The surface our binder covers is a helical face, with a loop and two strands alongside it. It offers a patch of hydrophobic side chains and, on the helix, an aspartate and a lysine one turn apart. The target is a DUF1659 domain-containing protein from Peptoniphilus, and the binder is a nanobody, numbered sequentially along its chain.

Here is the target: MAYTEKAFGAKLKIDFNGGKSANGKDLVKSKTFKNLNTEAAIENIADVADKLAGLVKFEKTAVKKIVEIEIVEG

And here is our starting nanobody: QVQLQESGGGLEQPGGSLRLSCATSGVTSNNYDTGWYRQAPGKQRELVATFYYVGIILYADFVEGRFTISRDNAKNTVYLQMNGLRPEDTAVYYCHASIKPPGSRYETDYWGQGTQVTVSS

Predicted complex (target, then binder):
Amino acid sequence: MAYTEKAFGAKLKIDFNGGKSANGKDLVKSKTFKNLNTEAAIENIADVADKLAGLVKFEKTAVKKIVEIEIVEG
Amino acid sequence: QVQLQESGGGLEQPGGSLRLSCATSGVTSNNYDTGWYRQAPGKQRELVATFYYVGIILYADFVEGRFTISRDNAKNTVYLQMNGLRPEDTAVYYCHASIKPPGSRYETDYWGQGTQVTVSS
């Protein structure tokens, strides 16, 4: 019995420096974008993340690819 | 040379639908972002929707789920399905592509000539 991995879908998550809370703690704000091509090159994902980050006033602190993987029986 | 050609504009009644098409020629790959902007008289051109070539889609807030962008890479064509049309959607709609030429670190913006969408009041 053989098992393989099948990429099911991907999302792009961008973390931002969200400023300070009322008591001075650093906040993180995030935005998640659906429909990321699972086979997109990392450089191209980073370029789009820069474009999307330019739409908000907060500084980008992380770019994440979230992949859902199904384990299937061959 | 890159050329963008829109079609599908016209006159509609409130609540009606239109489907815009934009064919892109003169490209060697489909690794470019493409989408739709609009400009009403006396206003600045504004984003409607963008299809980033990595698959991500962004809509302007005013779309409110009424429009759907889609892309056929085999035809280098981007579509905008516009449902629930309102008089405030009246504008010239422009196809846009952002393409980074080989050897350049900068993207170049390409625009179609525009197609008129008019929604009667």

All the structures and binding changes you will meet are computed, not measured.

At the outset, the nanobody's CDR2 loop supplies the hydrophobic contacts. Its Y52 lies against target V48, K51 and L52, V54 sits between the target's loop and helix, and I56 reaches target L12, F33 and L36. Its Y53 hydrogen-bonds to target N44. From CDR1 and CDR3, D33 and E107 form salt bridges with target K51, and K100 forms one with target D47.

## Mutant 1: V54I and S98N

The V54I, S98N mutant's predicted affinity for the target increases. Isoleucine keeps valine's contacts with target L36, A40, N44 and V48 and its backbone hydrogen bond to N37, while the extra carbon brings I45 within reach. In CDR3, S98 only grazes target K51, whereas N98 hydrogen-bonds to it. K100 loses its salt bridge. Either mutation could explain the gain, and we carry both forward.

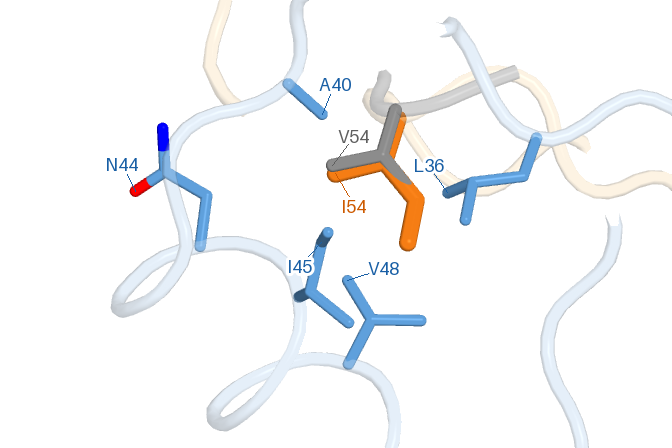
V54I beside target L36, A40, N44, I45 and V48, with the old side chain gray, the new one orange and target residues blue. Only one of the repeated predictions is pictured each time, with dashes for its possible hydrogen bonds; the text follows the consensus of the predictions, so the two can differ.

## Mutant 2: K100R

K100R is worth a look because it doesn't appreciably move predicted binding. Neither lysine nor arginine makes a lasting target contact from this CDR3 position, so we keep lysine.

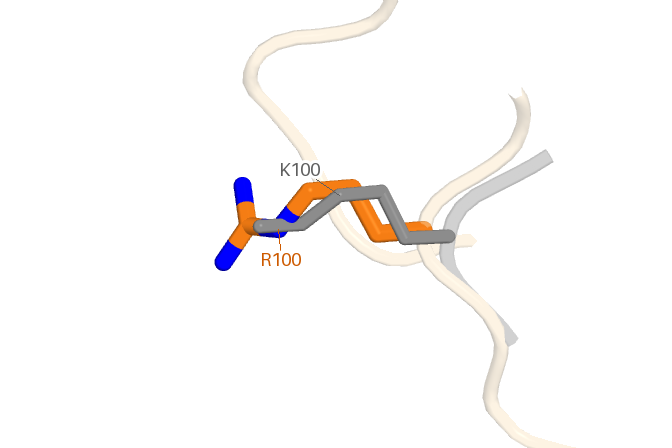
K100R, with no target residue near enough to draw.

## Mutant 3: G55M

The predicted effect of G55M, judged against the best design so far, is a large reduction. Glycine in CDR2 just brushes target N35, and the methionine mutant cannot be placed reliably. Perhaps a side chain has no room here, or the loop needs glycine's backbone freedom.

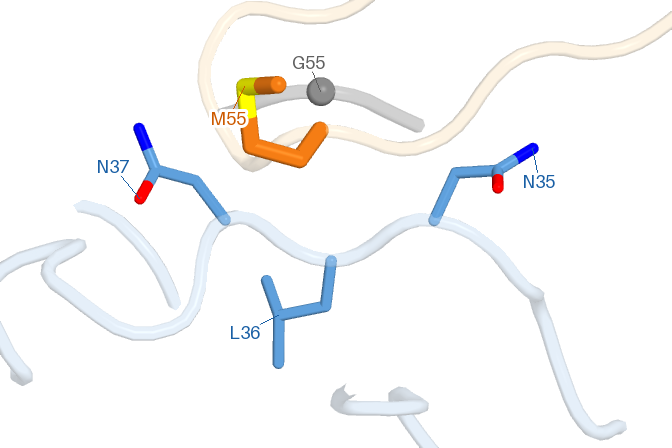
G55M laid onto the earlier design's pose, with target N35, L36 and N37.

## Mutant 4: Y106P and E107Y

Once Y106P and E107Y enter CDR3, the nanobody is predicted to bind more tightly. Position 106 has no regular target contact before or after. At 107, a salt bridge to target K51 gives way to a ring resting on that lysine. Elsewhere, binder D33 settles against K51 and binder L58 against target F33, while I56 leaves target L36.

Tyrosine may suit lysine's long hydrocarbon stem, and proline may stiffen the loop, but we cannot separate their effects. Both join the best design so far.

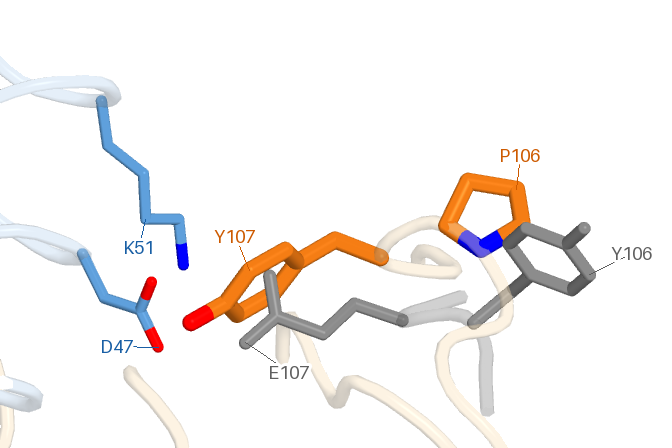
E107Y and Y106P, with target D47 and K51.

## Mutant 5: N30S

The N30S mutant's predicted affinity is essentially maintained. This CDR1 position holds no consistent contact with the target as either residue, and asparagine stays.

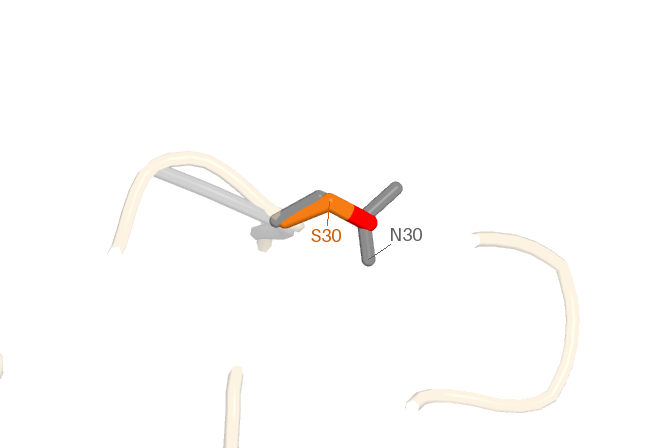
N30S, with no target residue close enough to appear.

## Mutant 6: Y52G and N98D

Y52G with N98D is instructive because it severely impairs predicted binding. No dependable pose emerges. Glycine removes the ring that covers target V48 and L52, and aspartate replaces the amide bonded to target K51. An acid could plausibly pair with that lysine, so the missing ring is the likelier cause, though this pair cannot prove it.

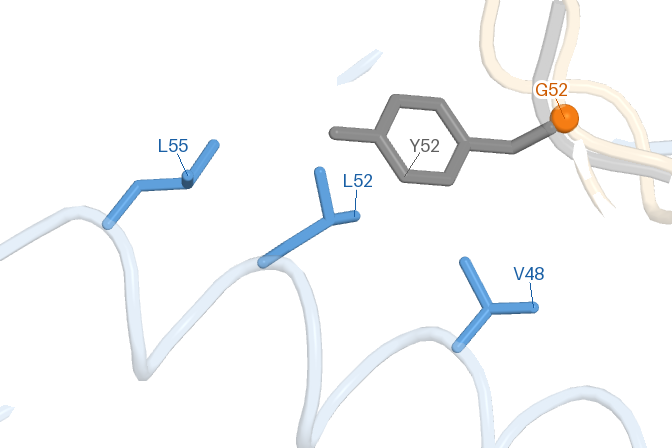
Y52G laid onto the earlier design's pose, with target V48, L52 and L55.

## Mutant 7: Y52F and I54Y

The effect of Y52F and I54Y on computed binding is a steep drop. The nanobody adopts a different pose. F52 still covers target V48 and L52, and adds K51. Y54 touches target N44 and V48 and hydrogen-bonds to D47 and the N44 backbone, but isoleucine's contacts with L36, A40, I45 and N37 are gone. The ring may be too bulky for that niche, although both mutations could contribute.

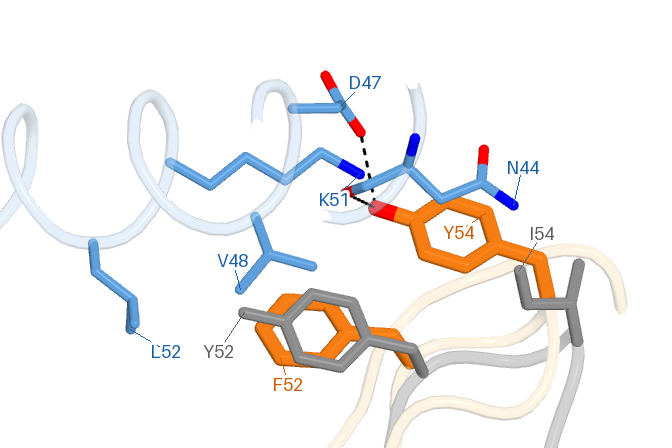
I54Y and Y52F, with the old binder laid onto the new pose and target N44, D47, V48, K51 and L52.

## Mutant 8: I56Y and Y107E

With I56Y and Y107E in place, the nanobody becomes a far weaker binder in the prediction. I56 normally nestles against target L12 and F33, and Y107 against target K51, but this mutant's placement is uncertain. Earlier designs accommodate E107, so suspicion falls mainly on the larger side chain at 56.

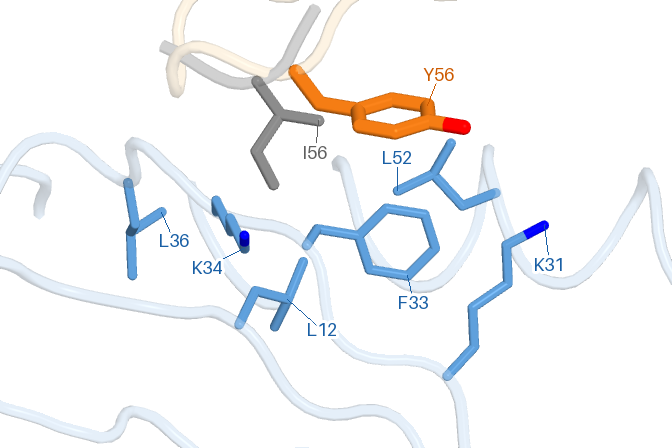
I56Y with target L12, K31, F33, K34, L36 and L52.

## Mutant 9: D33R and I56Y

The D33R, I56Y mutant's modelled affinity decreases sharply. Again we get no trustworthy arrangement. Arginine replaces the acid paired with target K51, inviting repulsion, while tyrosine again replaces the isoleucine on target L12 and F33. Either could be enough.

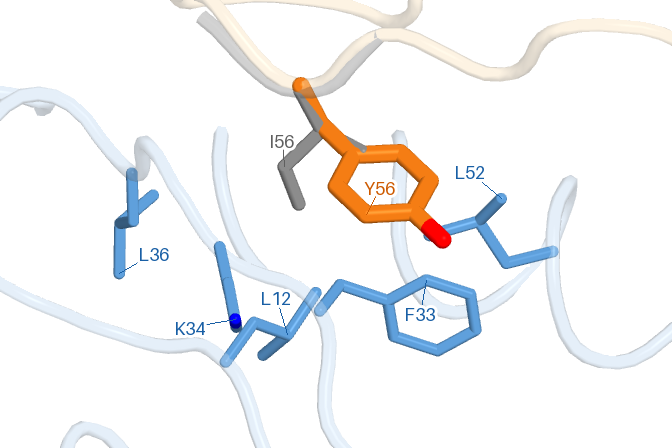
I56Y laid onto the earlier design's pose, with target L12, F33, K34, L36 and L52.

## Mutant 10: I56H

I56H deserves attention because it greatly weakens predicted binding. Here position 56 changes alone, and that suffices to leave the pose unresolved. A polar ring is probably a poor substitute for isoleucine against the oily side chains of target L12 and F33.

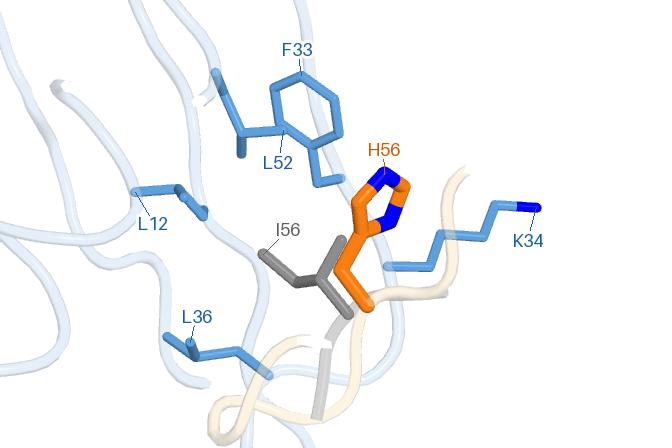
I56H with target L12, F33, K34, L36 and L52.

## Mutant 11: Y52W

For Y52W, the predicted effect on binding is a major loss. Tyrosine lies on target V48 and L52, whereas tryptophan yields no convincing complex. Both are aromatic, so the extra bulk or different shape is the likely problem.

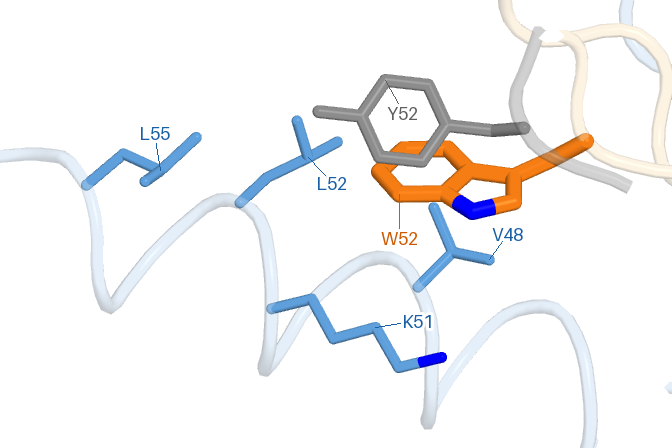
Y52W with target V48, K51, L52 and L55.

## Mutant 12: Y107R

Once Y107R is introduced, we expect a weaker binder. Arginine lies along target K51 as tyrosine does, but brings two positive charges close together. Repulsion plausibly explains the decline.

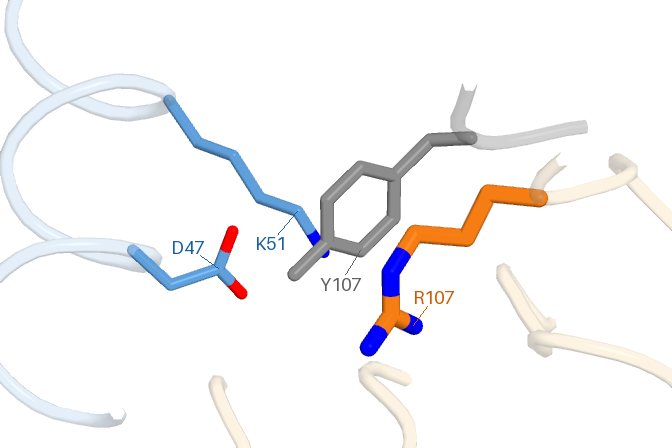
Y107R with target D47 and K51.

## Mutant 13: I56R

The I56R mutant's predicted affinity falls a long way. The fit against target L12 and F33 gives way to no clear binding mode. Covering that hydrophobic patch with a long, charged side chain is probably costly.

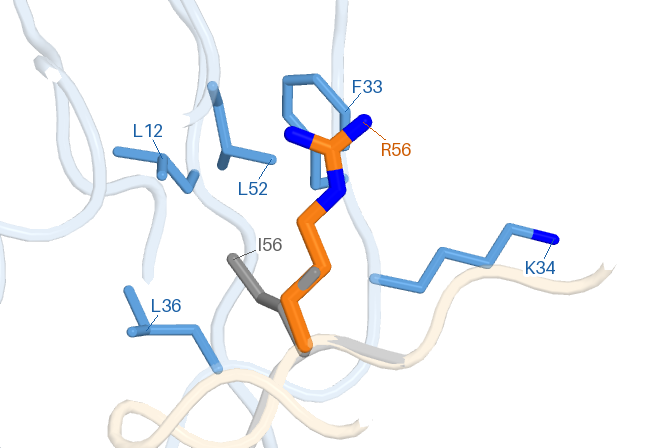
I56R laid onto the earlier design's pose, with target L12, F33, K34, L36 and L52.

## Mutant 14: Y53K

Y53K is worth a look because it improves predicted binding. Tyrosine hydrogen-bonds to target N44 and leans on N44 and V48. Lysine still leans on both, and also meets target D47 in a salt bridge, while binder N31 takes over hydrogen bonding to N44.

There are costs. K53 is near the positive target K51, and binder D33 is now near the negative target D47. D33 and Y107 lose their close fit against K51, as binder L58 does against target F33. The new salt bridge seems to outweigh all this, and K53 joins the best design so far.

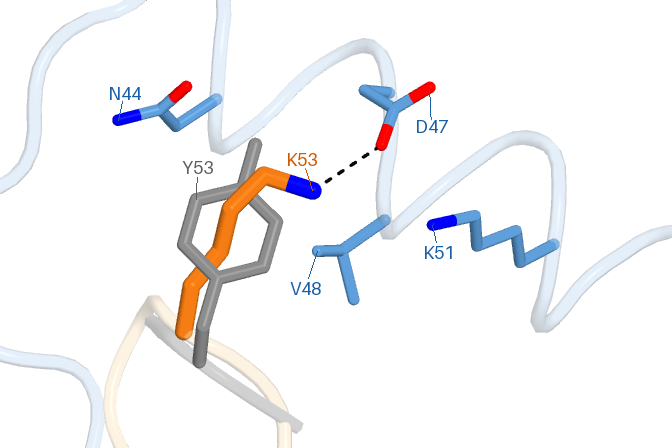
Y53K with target N44, D47, V48 and K51.

## Mutant 15: Y52H and Y107Q

The predicted effect of Y52H with Y107Q is a large reduction in binding. The pose shifts. Y52 covers target V48, K51 and L52, while H52 keeps only V48, turning to N44 and a hydrogen bond with D47. Y107 just skims target N44, and Q107 has no persistent contact.

Binder L47, I56 and L58 gain contacts with target L55, V48 and F33 respectively, but K53's salt bridge and N31's hydrogen bond disappear. Histidine may pull the loop out of register, though it is not tested alone.

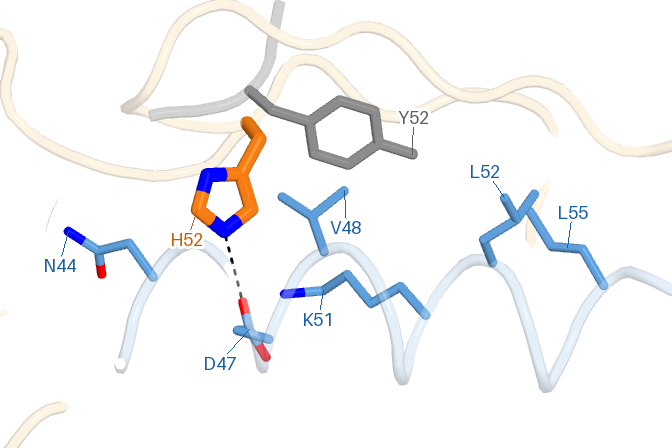
Y52H with target N44, D47, V48, K51, L52 and L55.

## Mutant 16: G55T and I56F

Once G55T and I56F are introduced, the nanobody is predicted to bind much more weakly. G55 lightly touches target N35 and N37, and I56 rests on target L12 and F33, but the mutant has no reliable placement. Phenylalanine is hydrophobic, so shape may matter at 56 too, though losing glycine could explain everything.

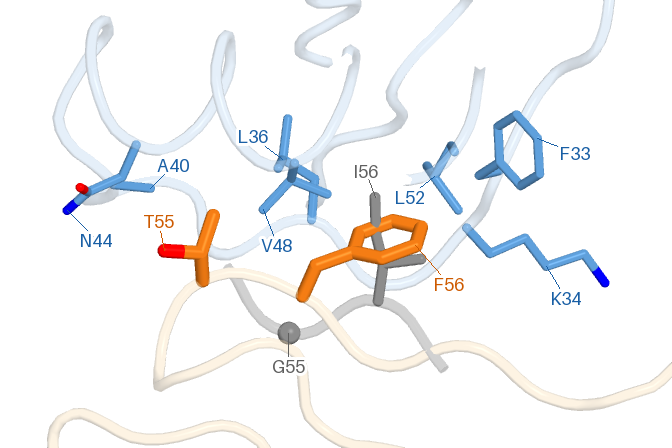
I56F and G55T, with target F33, K34, L36, A40, N44, V48 and L52.

## Mutant 17: G55H

The G55H mutant's computed affinity decreases greatly. Glycine's light touch on target N35 and N37 is replaced by no well-defined pose. As with methionine, crowding or backbone strain is a reasonable inference.

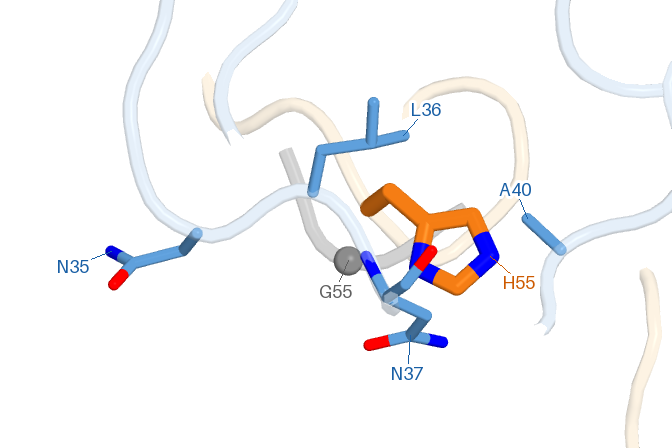
G55H laid onto the earlier design's pose, with target N35, L36, N37 and A40.

## What this target wants

The best design overall is mutant 14, carrying Y53K, V54I, S98N, Y106P and E107Y. It is predicted to bind far better than the start, with moderate confidence in the modelled interface.

Here is its sequence: QVQLQESGGGLEQPGGSLRLSCATSGVTSNNYDTGWYRQAPGKQRELVATFYKIGIILYADFVEGRFTISRDNAKNTVYLQMNGLRPEDTAVYYCHANIKPPGSRPYTDYWGQGTQVTVSS

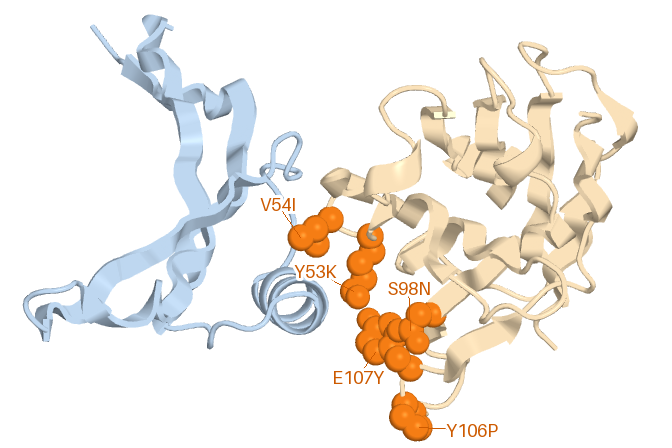
The whole final complex, with the target pale blue, the binder pale orange and side chains that differ from the start as orange spheres.

The predictions favor a closely fitted CDR2. They prefer tyrosine at 52 over target V48, K51 and L52, and lysine at 53 to pair with target D47. They favor isoleucine at 54 between the target's loop and helix, with its backbone bonded to target N37, then glycine at 55, and isoleucine at 56 on target L12 and F33.

Around that core, they favor binder D33 and N98 as partners for target K51, and binder N31 for target N44. P106 and Y107 help as a pair, though their final contacts do not explain why. Positions 30 and 100 tolerate the conservative swaps tried.

The predictions argue against a side chain at 55, a ring or charge at 56, tryptophan at 52 and arginine at 107. With less certainty, since these come only in pairs, they also discourage glycine or histidine at 52, tyrosine at 54 and arginine at 33.